# Engineering a nanobody against the enamine deaminase RidA

The target is RidA from Alphaproteobacteria, an enamine deaminase. The site considered here combines a helical surface with neighboring loops. Every structure and outcome below is a computed prediction, and none comes from a binding experiment.

Target sequence: MSVEYINPAGMHKSPIYSQGIILPANARLLLIGGQNAFNEKGEIVGKGDVAAQTRQALDNLQKVLAAAGGRLEDLVKTTIIMQQDIDLGAAFGVWMSVWGQRPNPPTVTGFRVAGLANPDFLIEIEAQAVLP

Starting nanobody: QVQLQESGGGLVQAGGSLRLSCAASERDSRIELLGWYRQAPGKEREFVATISRSGDKFYADSVKGRFTISRDNAKNTVYLQMNSLKPEDTAVYYCAALAVYGFDATLYWGQGTQVTVSS

Residues are numbered sequentially along each chain, without an antibody numbering scheme, and belong to the nanobody unless marked as the target's. Each mutant is made from the running best and compared with it. At first this is the starting nanobody, which has no reliably modelled position on RidA.

## The binding loops and the target's His12 loop

The first mutant alters all three binding loops: Glu32 to Arg in CDR1, Ser52 to Asn in CDR2 and Thr106 to Gln in CDR3. Predicted affinity decreases. Neither parent nor mutant docks convincingly, so contacts cannot explain the difference.

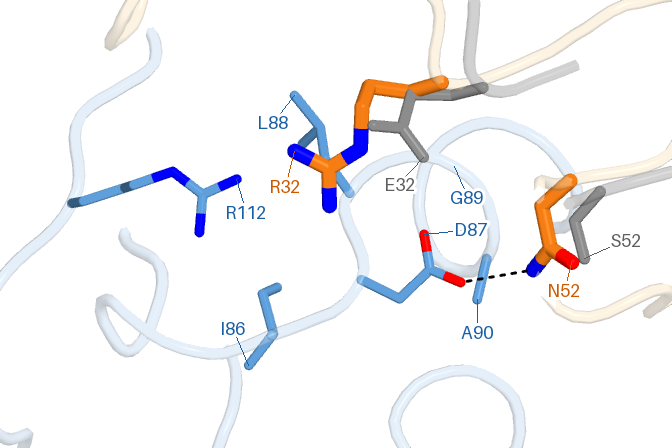
Glu32 to Arg and Ser52 to Asn, with old side chains in gray, new ones in orange and target residues, including Asp87, Leu88 and Gly89, in blue. Only one of the repeated predictions is pictured each time, with dashes for its possible hydrogen bonds; a bond that most other predictions lack is treated as absent in the text.

Changing Leu107 to Phe in CDR3 greatly increases predicted affinity, and this mutant becomes the running best. The nanobody now takes a defined position, with the backbone of Phe107 hydrogen-bonded to target His12 and its ring against target Pro15, Ile16 and Met96. A broad, flat ring probably bridges this nonpolar patch of loop and helix better than branched leucine can.

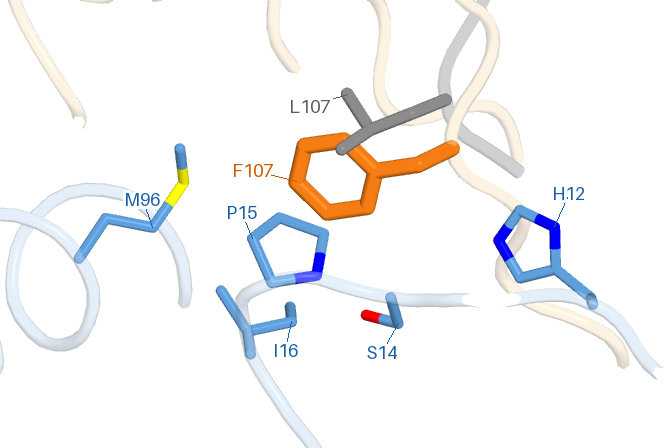
Leu107 to Phe beside target His12, Pro15, Ile16 and Met96.

## The helical face and its borders

With Phe58 to Asp in CDR2, predicted affinity decreases. Phe58 lies across target Ala90, Gly93 and Val94, whereas the mutant cannot be placed reliably. These small nonpolar residues offer a surface that a ring can cover, and probably give a carboxylate nothing in return for shedding its water.

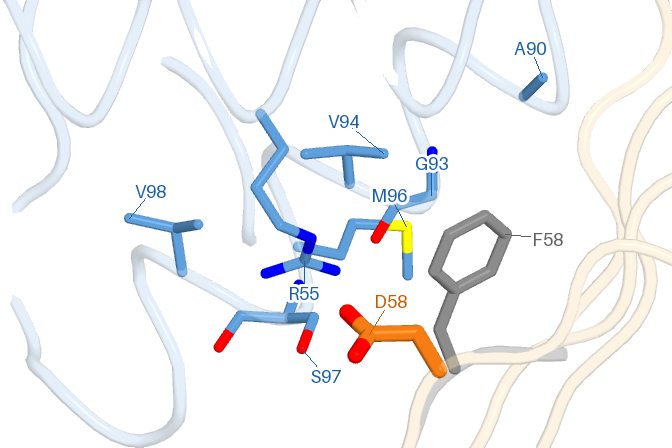
Phe58 to Asp, overlaid on the earlier design's pose, near target Ala90, Gly93 and Val94.

Combining Leu33 to Tyr, Ala105 to Val and Thr106 to Leu also decreases predicted affinity. In CDR1, Leu33 rests on target Gly89, Phe92 and Gly93, and tyrosine keeps only the first two. Val105 merely grazes target Leu88, and Leu106 loses threonine's contact with target His12. The lost packing may be responsible, but no one substitution can be blamed.

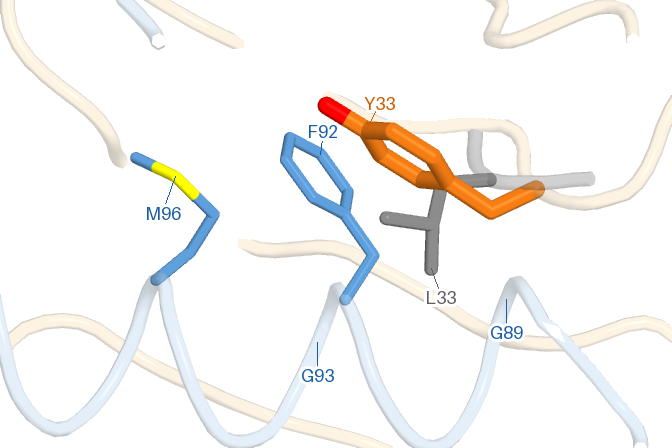
Leu33 to Tyr beside target Gly89, Phe92 and Gly93.

Ala105 to Val alone leaves predicted affinity about the same. Alanine only brushes target Tyr17 and Phe92. Valine settles against the latter, but Thr106 loses its contact with target His12, perhaps cancelling the gain. Ala105 stays, and the previous decrease now seems more likely to involve positions 33 or 106.

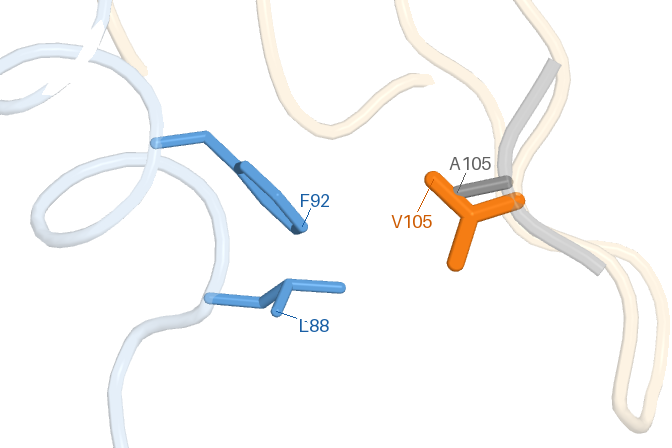
Ala105 to Val near target Leu88 and Phe92.

Next come Leu33 to Gln, Tyr59 to Ser and Phe107 to Ala, which together decrease predicted affinity sharply. No dependable binding geometry remains. Tyr59 makes only glancing contact with target Ser97, so the likelier causes are the missing ring at 107 and a polar amide where Leu33 meets the helix.

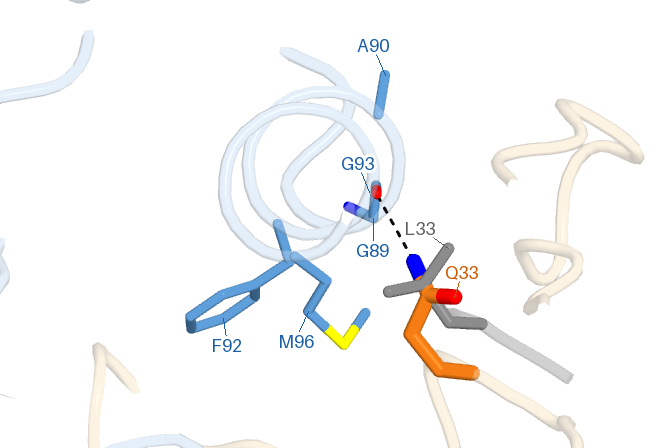
Leu33 to Gln near target Gly89, Phe92 and Gly93.

## Around target Asp87 and Leu88

When Tyr101 changes to Glu in CDR3, predicted affinity increases, and the substitution joins Phe107 in the running best. Neither side chain has a stable contact with RidA, but neighboring Val100 gains one with target Leu88. The benefit may be indirect, through the way the loop sits.

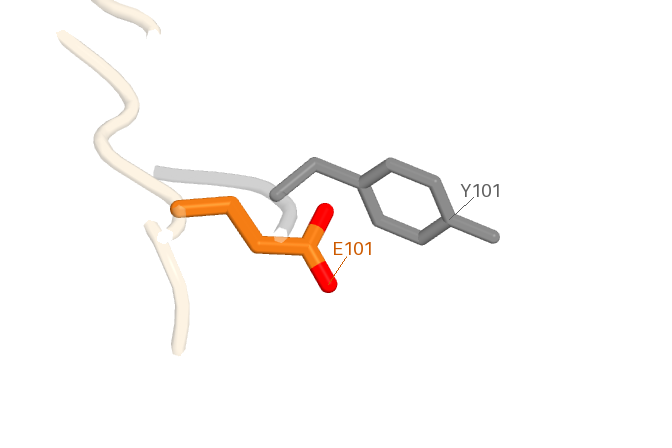
Tyr101 to Glu, with no target residue close enough to show.

Asp56 to Tyr in CDR2 decreases predicted affinity. Asp56 lies near the like charge of target Asp87. Tyrosine removes that pairing, hydrogen-bonds to target Asp49 and touches target Ala51 and Ala90, while Ser52 and Ser54 gain hydrogen bonds to target Asp87. Against this, Thr50 loses its packing with target Met96. The contacts do not readily explain the result, a reminder that added interactions need not improve a design.

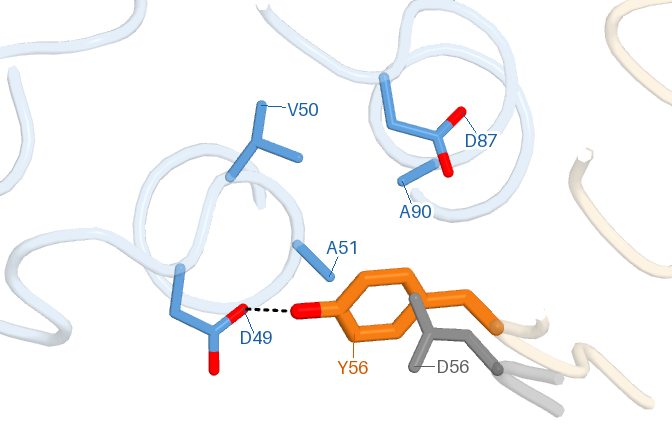
Asp56 to Tyr among target Asp49, Ala51, Asp87 and Ala90.

After Glu32 to Leu, predicted affinity is essentially unchanged, and the running best is retained. Leucine removes another negative charge near target Asp87 and lies against target Leu88 and Phe92. However, Ser52 parts from target Gly89 and Val100 from target Leu88, so the mutant appears to trade one set of contacts for another.

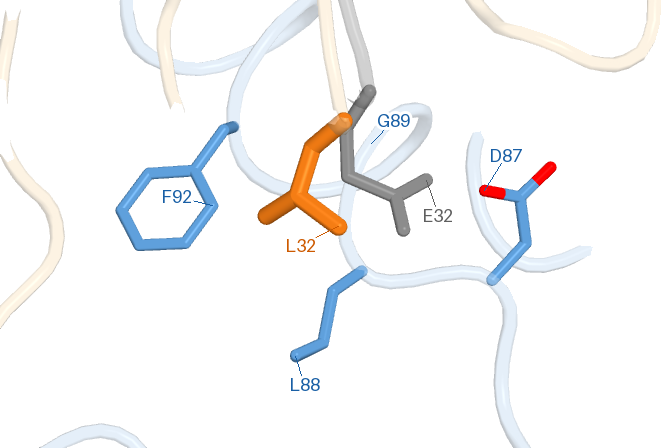
Glu32 to Leu beside target Asp87, Leu88 and Phe92.

## The patches at target Pro15 and Gly93

A mutant carrying Ser52 to Ile, Gly102 to Ala and Phe107 to Pro shows a large decrease in predicted affinity and no clear docking position. In the parent, Ser52 touches target Gly89, and Gly102 skims target Leu88 and Arg112. Extra bulk at either could interfere, while proline at 107 removes the aromatic ring and constrains a backbone that had bonded to target His12.

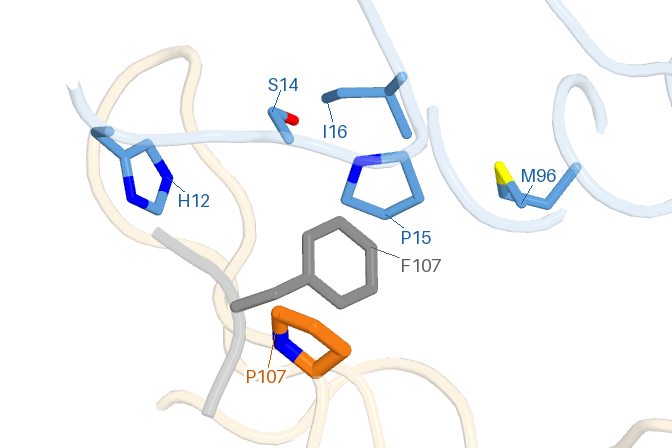
Phe107 to Pro near target His12, Pro15, Ile16 and Met96.

Phe58 to Tyr, Thr106 to Asn and Phe107 to Tyr together decrease predicted affinity steeply, again leaving the nanobody's placement uncertain. Both rings gain a hydroxyl that may be costly to bury against nonpolar residues. The change at 106, next to target His12, could also contribute.

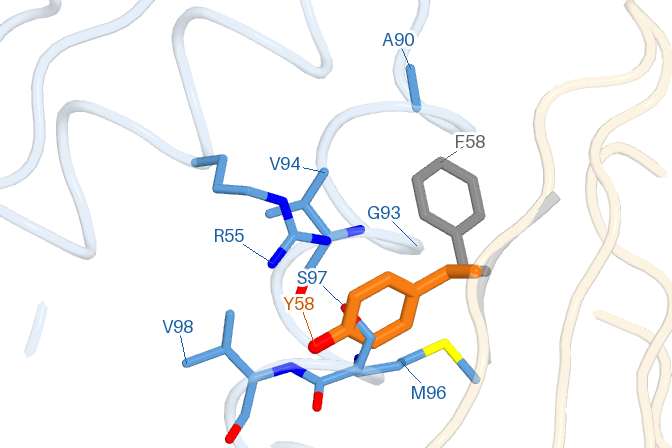
Phe58 to Tyr, overlaid on the earlier design's pose, near target Ala90, Gly93 and Val94.

The single reversion of Phe107 to Leu causes a large decrease in predicted affinity. The defined arrangement against target Pro15, Ile16 and Met96 disappears even with Glu101 present. Hydrophobicity alone seems insufficient here, and the size and shape of the ring probably matter.

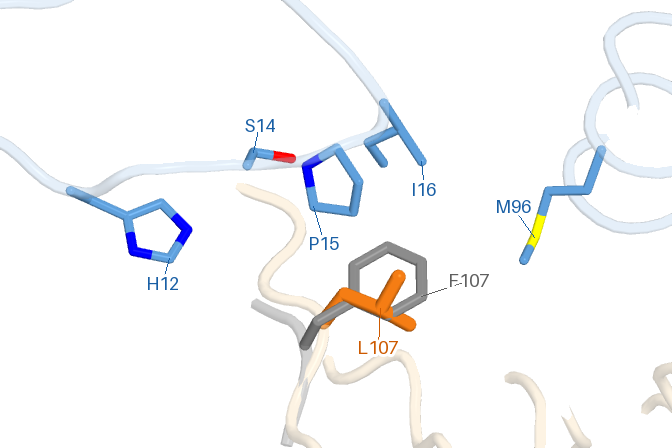
Phe107 to Leu beside target His12, Pro15, Ile16 and Met96.

With Phe58 to Thr, Val100 to Phe and Phe107 to Tyr, predicted affinity decreases greatly. Thr58 reaches only target Gly93, and Tyr107 only target Pro15, from which framework residues Tyr37 and Trp109 withdraw. Phe100 meets the same target residues as valine, Leu88 and Phe92. New hydrogen bonds from Ser52 and Ser54 to target Asp87 apparently cannot offset the thinner packing.

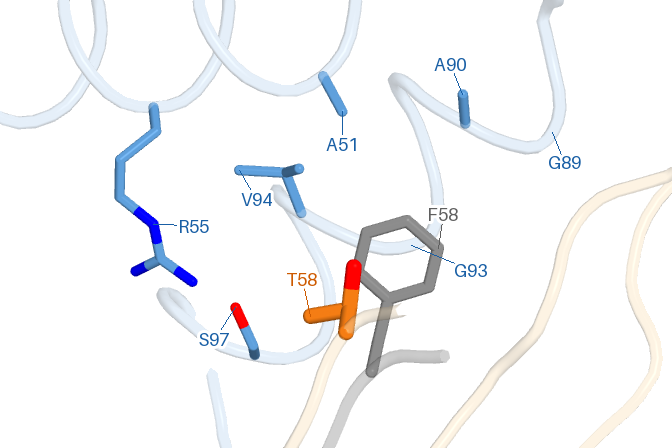
Phe58 to Thr near target Ala51, Ala90, Gly93 and Val94.

Three CDR2 substitutions, Asp56 to Val, Phe58 to Leu and Tyr59 to Phe, strongly decrease predicted affinity. Val56 touches target Ala90, but Leu58 keeps only target Gly93 and Val94, giving up target Ala51 and Ala90. Phe59 has no lasting contact. Phe47 and Thr50 also leave target Met96, and Tyr37 leaves target Pro15, suggesting a wider loosening of the interface.

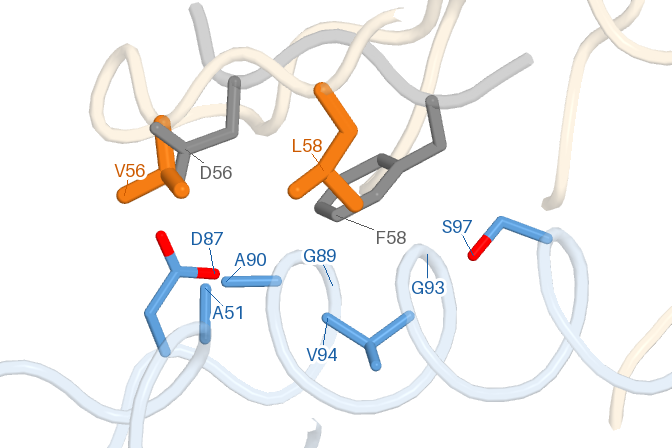
Phe58 to Leu and Asp56 to Val near target Asp87, Ala90, Gly93 and Val94.

## CDR1 and CDR3

Glu32 to Leu, Val100 to Leu and Thr106 to Ile jointly increase predicted affinity, and all three enter the running best. Leu32 again replaces a like-charge pairing with packing against target Leu88 and Phe92. Leu100 makes less contact than valine, only brushing target Leu88, while Ile106, branched near the backbone like threonine, stays against target His12. Since Leu32 alone is neutral, the gain probably needs at least one of its partners, though the contacts do not reveal which.

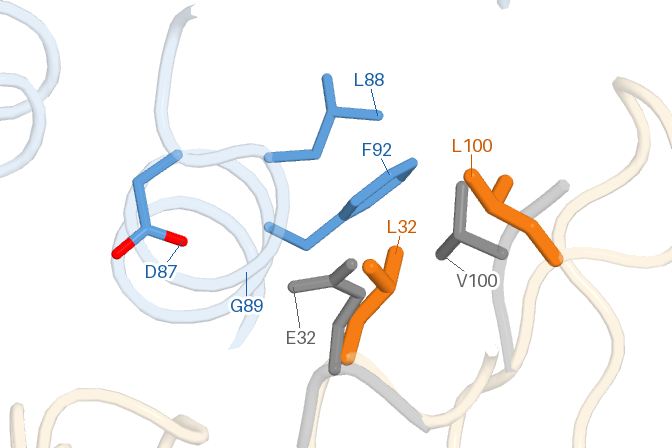
Glu32 to Leu and Val100 to Leu beside target Asp87, Leu88 and Phe92.

Arg30 to Ser in CDR1 makes no appreciable difference to predicted affinity. Neither residue engages RidA consistently, and Arg30 is kept.

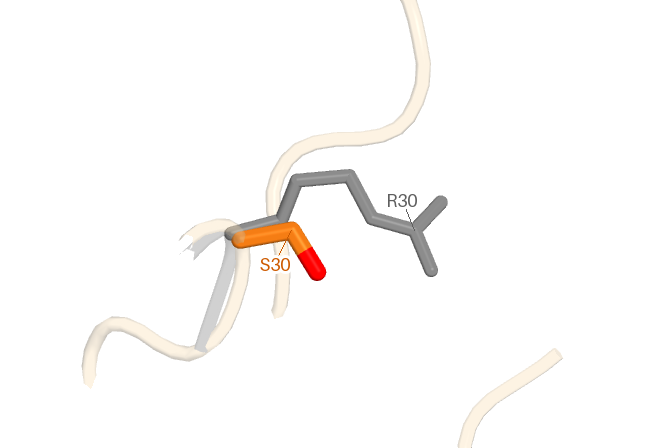
Arg30 to Ser, with no target residue near enough to draw.

## The interface as a whole

The overall best design carries Glu32 to Leu, Val100 to Leu, Tyr101 to Glu, Thr106 to Ile and Leu107 to Phe. Its predicted affinity is far higher than the starting nanobody's, and its interface is modelled with moderate confidence.

Final sequence: QVQLQESGGGLVQAGGSLRLSCAASERDSRILLLGWYRQAPGKEREFVATISRSGDKFYADSVKGRFTISRDNAKNTVYLQMNSLKPEDTAVYYCAALALEGFDAIFYWGQGTQVTVSS

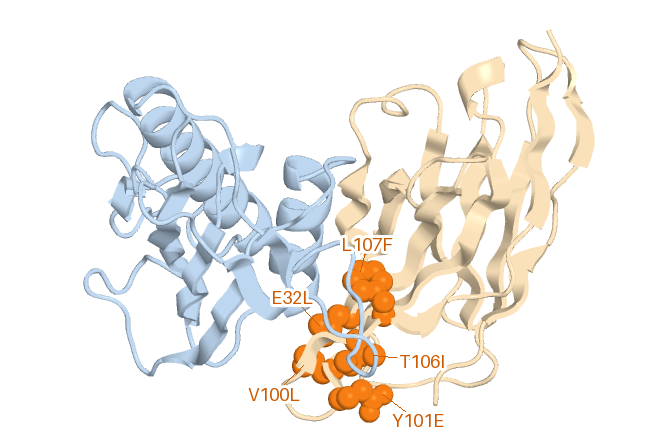
The final complex, with RidA in pale blue, the nanobody in pale orange and side chains that differ from the start as orange spheres.

The predictions favor a largely nonpolar interface built on two phenylalanines. Phe107 spans target Pro15, Ile16 and Met96 while its backbone bonds to target His12, and Phe58 covers target Ala90, Gly93 and Val94. Leucines at 32, 33 and 98 gather around target Phe92, and threonine or isoleucine at 106 meets target His12. Framework aromatics Tyr37, Phe47 and Trp109 extend the packing, while Glu46 and Ser62 hydrogen-bond to target Gln101, although these positions are untested. Outside the contact surface, glutamate is favored over tyrosine at 101.

The predictions argue against leucine at 107 and aspartate at 58. Every other replacement of these rings, even by tyrosine, also fares poorly, as do tyrosine and glutamine at 33, though only combined mutants provide that evidence. Removing a like charge near target Asp87 or adding hydrogen bonds to it is not enough by itself, and the favored designs preserve the packing around target Pro15, Gly93 and Met96.